# Shaping a minibinder for phosphoglycolate phosphatase

The target was a phosphoglycolate phosphatase from Bacteroidota. Its site combined a helical surface, where hydrophobic side chains lay among charged ones, with neighboring loops.

Target sequence: MEHTLTKHYKAIIWDWNGTLLNDLEICIDAMNMMLHKRGYKLLEKQHYKEIFTFPVRDYYERAGFDFEKHDWETIALEFIRNYRDLIHKSLLHDRVNEVVSYFQTAGKRQFILSAMHQDFLVETISARLDPSKFEIIAGLGDHYAESKAGNAHILVDKTGLSKDRIVMIGDTIHDYEVAHETGIDCILVADGHQSKERLETTGTKVLNNLGELIDLFN

Starting 66-residue minibinder: METKEETAERFVRALEKYLDTGDLSDVKAFLAEFREEYGEDKTEELVEFAENSLFPGAAEPFIENR

The two are predicted to dock like this:
Amino acid sequence: MEHTLTKHYKAIIWDWNGTLLNDLEICIDAMNMMLHKRGYKLLEKQHYKEIFTFPVRDYYERAGFDFEKHDWETIALEFIRNYRDLIHKSLLHDRVNEVVSYFQTAGKRQFILSAMHQDFLVETISARLDPSKFEIIAGLGDHYAESKAGNAHILVDKTGLSKDRIVMIGDTIHDYEVAHETGIDCILVADGHQSKERLETTGTKVLNNLGELIDLFN
Amino acid sequence: METKEETAERFVRALEKYLDTGDLSDVKAFLAEFREEYGEDKTEELVEFAENSLFPGAAEPFIENR
Repeated sequence: MEHTLTKHYKAIIWDWNGTLLNDLEICIDAMNMMLHKRGYKLLEKQHYKEIFTFPVRDYYERAGFDFEKHDWETIALEFIRNYRDLIHKSLLHDRVNEVVSYFQTAGKRQFILSAMHQDFLVETISARLDPSKFEIIAGLGDHYAESKAGNAHILVDKTGLSKDRIVMIGDTIHDYEVAHETGIDCILVADGHQSKERLETTGTKVLNNLGELIDLFN
Repeated sequence: METKEETAERFVRALEKYLDTGDLSDVKAFLAEFREEYGEDKTEELVEFAENSLFPGAAEPFIENR
């Protein structure tokens, strides 16, 4: 039985940031603008992947901010603006179109699940992909839940599939936690916001990049 | 008296102005009023939500728990 994973899973739930969208460099640049302005040491990519975490206030502290000196609200809002000013520079990860087409040809239902607000999510997807390739694109707010986990439950219910037929693909431990809470399987890719070593602590399958999915599923 | 929905829309407009212009004044004024009415913890949750979602989103979920 050489087609076990392809025959087993009927639906793919994709994370956006760090998984399909390669926004790693602009996240680092957005933070470095704020660190530079305040005379803090700048982040390098390897260190960023070691410290990025939720809640994001913890990540900011690990990056060097002292919120006894700086107003958290101002810093958080500044990051939002810096990110939105820089997002146009972000591309899809390598081989995204190939992998999405592979699953489409294999008859898999495909969905996007993101912590990004719905309007911004649809905007950033539509600039880079044909959104009709995804049955549902679910961000936060509007007609969707206020949490990624809440939306995961909604999507799973809407598929009508047994949970064991659904796999989430993401780039953070949080994605694993969402999948675990929802009762679906998770595969993580180490090409995003968290290091492979951190992702391996989950015990779930960790790939180096999206291209490895085709080999895994064959 | 402002409805819950009108309060949330004011936050979104303040954030959108900030994102467009760099002028943080309306957002800071909103957060000061929000903090006075709902407290520090709810205000921190609202800011965390805005940062996590990367969006001038609706504040309605955070108003509902007053």

All structures and binding effects described here were computed rather than measured. Each step mutated the current lead, the best binder up to that point. Mutations came in pairs, so no outcome could be assigned to either partner alone. Residues belong to the binder unless marked as the target's.

## Helix 3 and its neighbors

Step 1 introduced Glu44→Asp/Ser53→Val in helix 3. Glu44 had formed a salt bridge with target Arg57, and Ser53 a backbone hydrogen bond with target His117. The pair was predicted to be harmful. Asp44 kept the bridge but lay near the like-charged target Glu73, and Val53 lost the backbone bond. Either could have contributed.

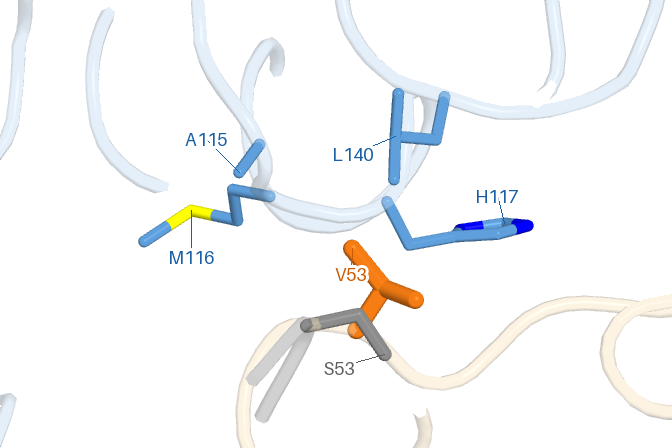
Ser53→Val near target His117, with the old side chain gray, the new one orange and target residues blue. Throughout, dashed lines are the polar contacts of just the one model drawn; a bond that most other predictions lack is treated as absent in the text.

Step 2, Glu48→Ile/Glu51→Gln, replaced glutamates hydrogen-bonded to the target's Val56 backbone and Tyr60, respectively. It was predicted to be harmless but offered no gain, so the lead stayed. Gln51 preserved its bond, while Ile48 rested against target Trp72, perhaps offsetting the lost polar contact.

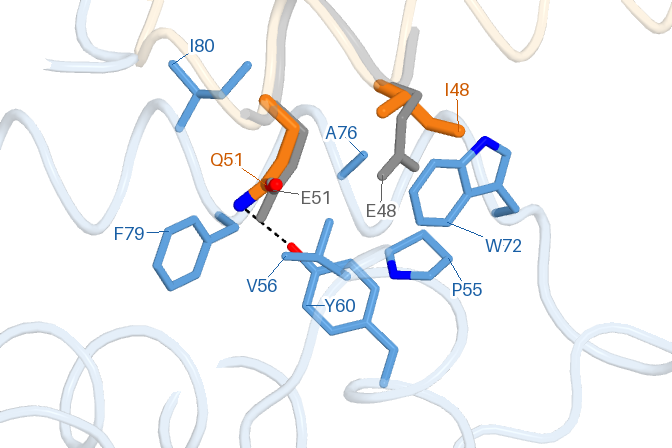
Glu48→Ile/Glu51→Gln among target Val56, Tyr60 and Trp72.

Step 3, Glu48→Val/Ala50→Leu, revisited Glu48 and enlarged an alanine that grazed target Ile80. The calculation neither favored nor disfavored it, and it was set aside. Val48 also met target Trp72, while Leu50 still only brushed target Ile80.

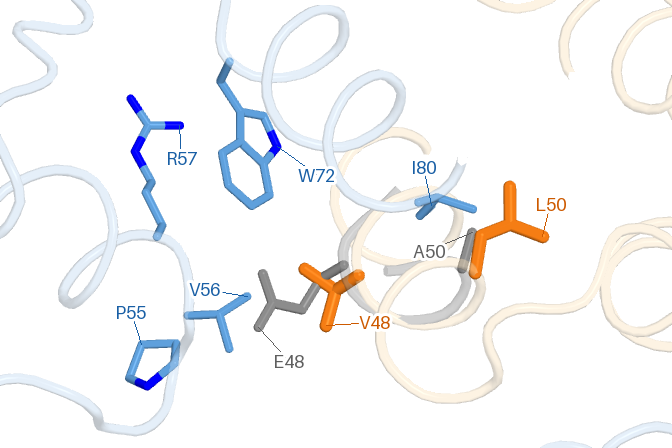
Glu48→Val/Ala50→Leu near target Val56, Trp72 and Ile80.

## Helix 2, the loop and helix 4

Step 4 tested Leu24→Phe/Ala50→Gly. Leu24, in helix 2, had rested on target Leu77, and Ala50 lay near target Ile80. The calculation strongly disfavored the pair. No reliable pose emerged, so contacts offered no explanation, although phenylalanine might have crowded the interface or glycine loosened helix 3.

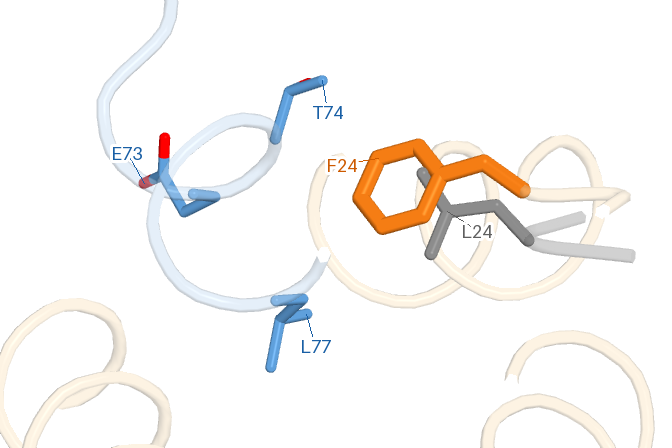
Leu24→Phe beside target Glu73, Thr74 and Leu77.

In step 5, Val27→Ile/Ala59→Gly altered another helix 2 contact with target Leu77 and a helix 4 residue without a steady partner. This was predicted to be helpful and became the current lead. The pose shifted, with Gly59 grazing target Asp142. Ile27 stayed on target Leu77, where its extra carbon may have improved the fit.

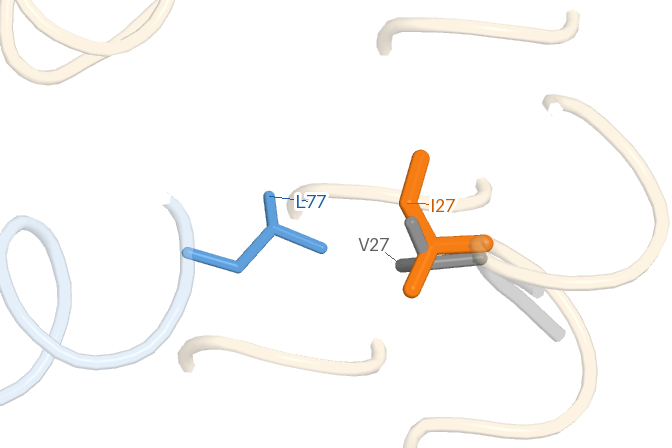
Val27→Ile beside target Leu77.

Step 6 made Glu5→Lys/Phe55→Gly. Glu5, in helix 1, had no regular target contact, whereas loop residue Phe55 leaned on target Arg84. The calculation favored the pair, which was carried forward. Lys5 remained unengaged and Gly55 made only glancing contacts, but the Pro56 backbone now bonded to target Arg84. Glycine may have let the loop settle.

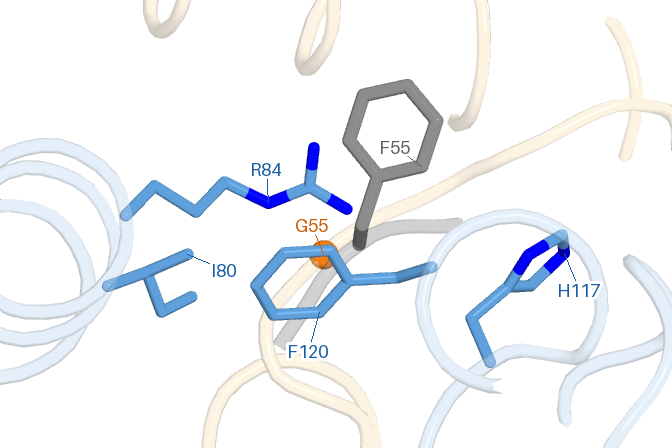
Phe55→Gly among target Ile80, Arg84, His117 and Phe120.

Step 7, Tyr18→Met/Phe62→Val, removed aromatic rings from helices 1 and 4. Tyr18 had covered target Leu77 and Arg81, and Phe62 a patch including target Ile136 and Leu155. It was predicted to be very harmful. In the shifted pose neither replacement held a steady contact, suggesting that one or both rings had provided useful packing.

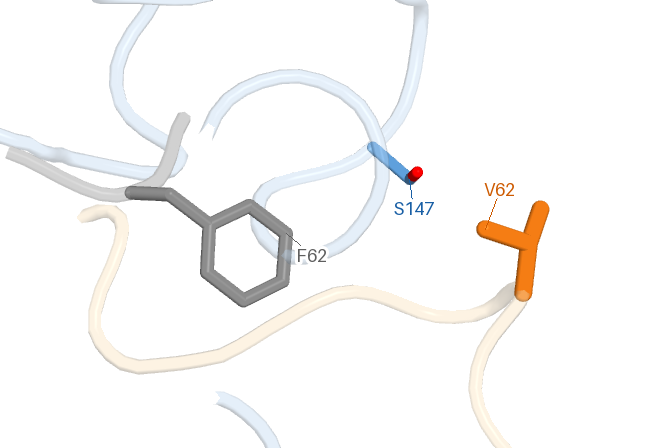
Phe62→Val near target Ser147, with the old binder laid onto the new pose.

Step 8 introduced Lys28→Tyr/Ile63→Leu. Lys28, in helix 2, had paired with target Glu73, and Ile63, in helix 4, had bonded to the backbone of target Ile137. The calculation disfavored it. Tyr28 reached target Thr74 and Leu77, but Leu63 disengaged. The new contacts apparently did not repay the lost salt bridge and backbone bond.

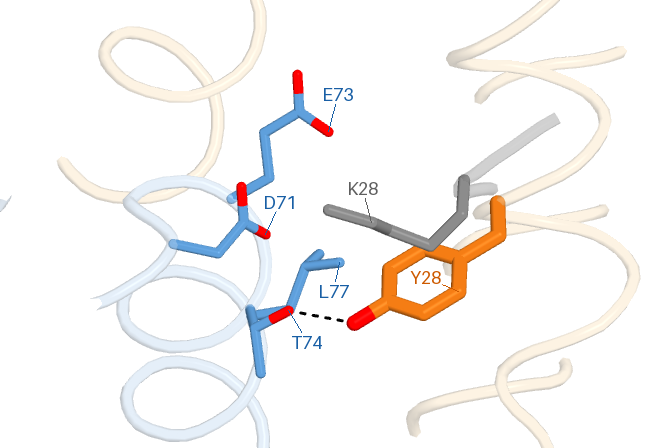
Lys28→Tyr among target Asp71, Glu73, Thr74 and Leu77.

## Facing the target's loops

Step 9, Phe34→Tyr/Ser53→Gly, changed residues in helices 2 and 3 that touched target Tyr144 and His117, respectively. It was strongly disfavored by the calculation. Tyr34, Leu46 and Phe49 all parted from target Tyr144, and Gly53 retained only its backbone bond. Reduced packing against these loops was a plausible cause.

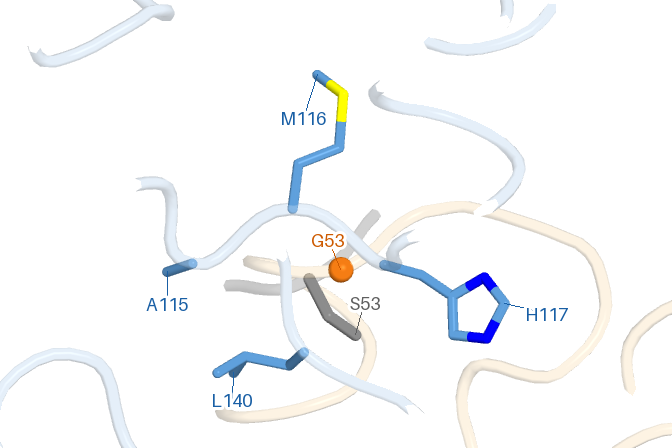
Ser53→Gly near target Met116, His117 and Leu140.

Step 10 tested Leu15→Val/Phe49→Met. Leu15, in helix 1, had skimmed target Leu77, while Phe49, in helix 3, lay against target Leu140 and Tyr144. These mutations were predicted to be very harmful. Val15 kept its light touch, but Met49 lost contact as the pose moved. A flexible chain may have substituted poorly for a flat ring.

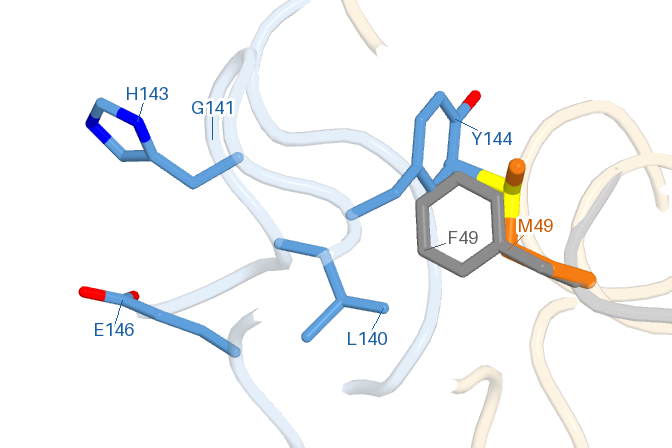
Phe49→Met near target Leu140, Tyr144 and Glu146.

## Around target Ile80

In step 11, Leu19→Phe/Val47→Ile enlarged a helix 1 residue touching target Ile80, Arg81 and Arg84, and a helix 3 residue touching target Trp72 and Glu73. The calculation disfavored the change. Phe19 gained no partners, Ile47 lost target Glu73, and the binder shifted, possibly to accommodate the bulk.

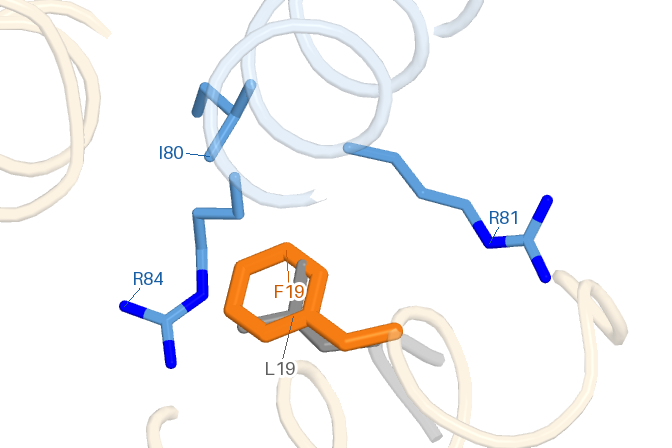
Leu19→Phe beside target Ile80, Arg81 and Arg84.

Step 12 made Val12→Asp/Glu51→Ala. Val12, in helix 1, had touched target Asp142, while Glu51 bonded to target Tyr60 amid target Val56, Ala76 and Phe79. Predicted to be helpful, this variant became the current lead. Asp12 had no steady contact in the new pose, and Ala51 met target Ile80. Removing a large polar group from hydrophobic surroundings may have outweighed the lost bond.

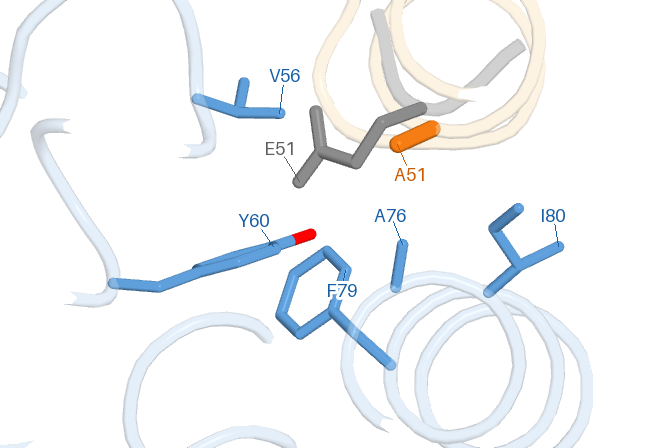
Glu51→Ala among target Val56, Tyr60, Ala76, Phe79 and Ile80.

Step 13 tried Leu19→Ala/Ile63→Leu. Leu19 had been lying against target Ile80 and Arg81, whereas Ile63 no longer had a stable partner. The calculation strongly disfavored the pair. Ala19 made only faint contacts and Leu63 stayed unengaged, pointing to lost packing at position 19 as the likelier cause.

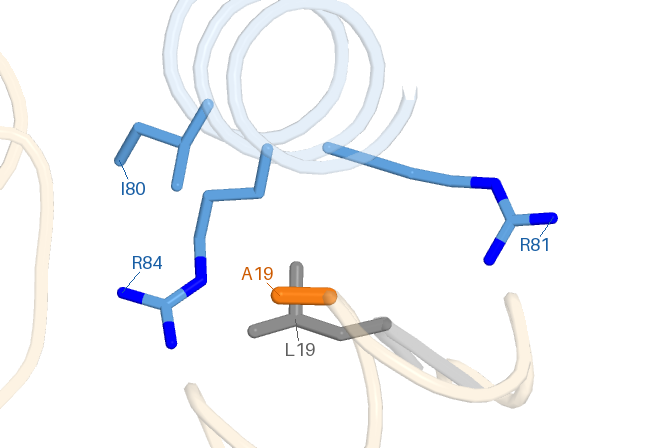
Leu19→Ala beside target Ile80, Arg81 and Arg84.

## Helix 4 and the residues before it

Step 14, Ala51→Asn/Glu60→Asp, changed the alanine on target Ile80 and a helix 4 glutamate hydrogen-bonded to target Ser147 and His174. It was predicted to be harmful. Asn51 restored a bond to target Tyr60, but the shorter Asp60 lost its side-chain bonds. Reduced reach, or the cost of burying an amide, may have been responsible.

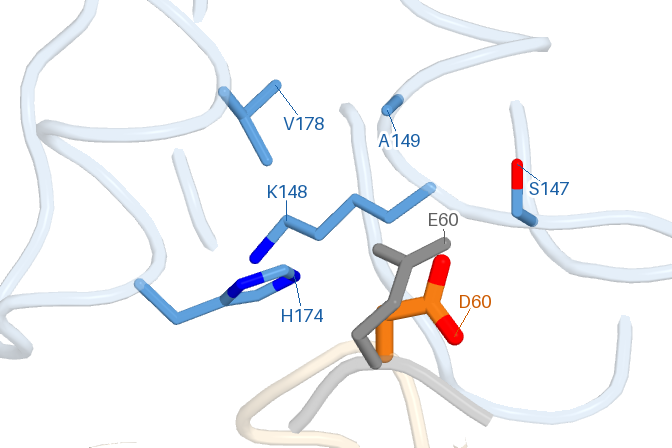
Glu60→Asp near target Ser147 and His174.

Step 15, Gly59→Gln/Glu60→Ser, replaced the same glutamate and a glycine that grazed target Phe54, Ala115 and His174. The calculation disfavored it. Gln59 reached target Ser147, but Ser60 disengaged and Gly57 lost its backbone bond to target Ala115. Those losses probably outweighed the gain.

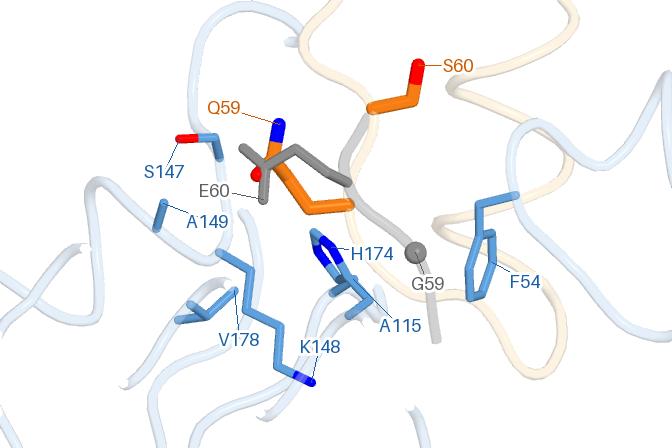
Gly59→Gln/Glu60→Ser among target Phe54, Ala115, Ser147 and His174.

Step 16 introduced Ala50→Met/Pro61→Val. Ala50 had scarcely reached target Ile80, and Pro61 had rested on target Leu140. The pair was favored by the calculation and kept. In a shifted pose, Met50 spanned target Leu77 and Ile80, Val61 touched target Leu140 and Glu146, and Lys28 regained its salt bridge to target Glu73. Methionine's long, unbranched chain may have reached surface that leucine had missed in an earlier lead.

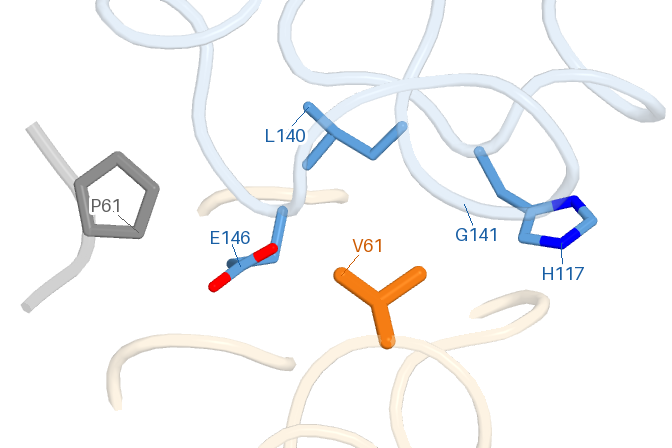
Pro61→Val near target Leu140 and Glu146, with the old binder laid onto the new pose.

Step 17 tested Leu54→Ala/Glu60→Arg. Loop residue Leu54 had touched target Tyr83, and Glu60 by now bonded to target His117 and the backbone of target Asp142. The change was predicted to be harmful. Ala54 kept its partner, but Arg60 retained only the histidine bond. A smaller packing surface or the reversed charge could have explained the result.

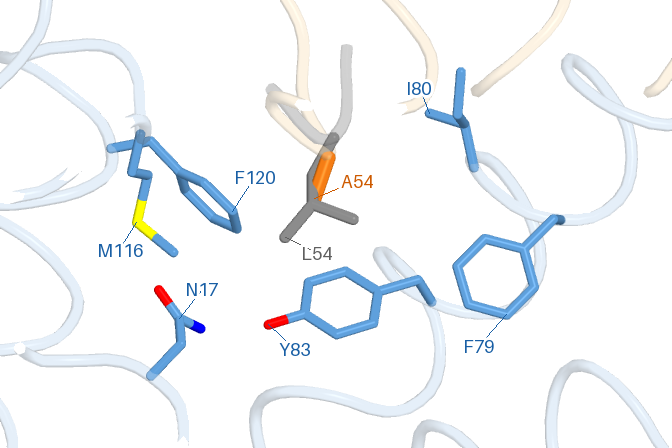
Leu54→Ala among target Phe79, Tyr83 and Phe120.

## The interface as a whole

The best design came from step 16 and was strongly favored over the start by the calculation, with a confidently predicted interface. It carried Glu5→Lys/Val12→Asp/Val27→Ile/Ala50→Met/Glu51→Ala/Phe55→Gly/Ala59→Gly/Pro61→Val.

Final sequence: METKKETAERFDRALEKYLDTGDLSDIKAFLAEFREEYGEDKTEELVEFMANSLGPGAGEVFIENR

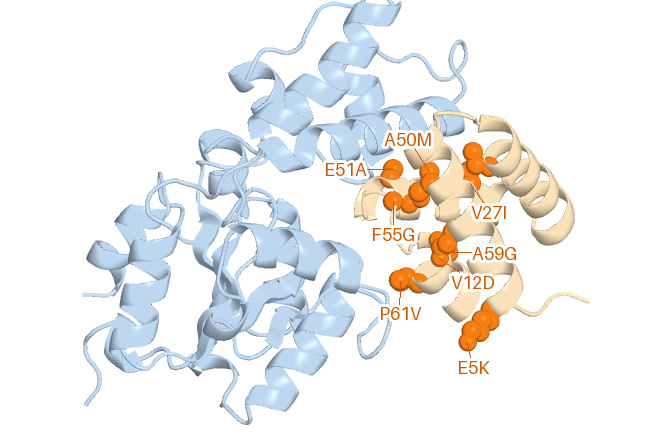
The final complex, with the target pale blue, the binder pale orange and side chains that differ from the start as orange spheres.

The predictions favored hydrophobic coverage of target Leu77 and Ile80, supplied by Tyr18, Leu19, Leu24, Ile27 and Met50. Complementary charges bordered this patch: Lys28 and Arg35 faced target Glu73, Glu44 faced target Arg57, and Glu16 and Asp20 faced target Arg84. Toward the target's loops, favored designs kept an aromatic ring at binder position 49, serine at 53 and glutamate at 60. They also carried small residues at 51, 55 and 59, while position 48 tolerated branched hydrophobic side chains.

Within the limits of paired mutations, the predictions argued against removing the rings at 18 and 49, shrinking Leu19, placing aromatic bulk at 19, 24 or 28, and replacing Ser53 or Glu60.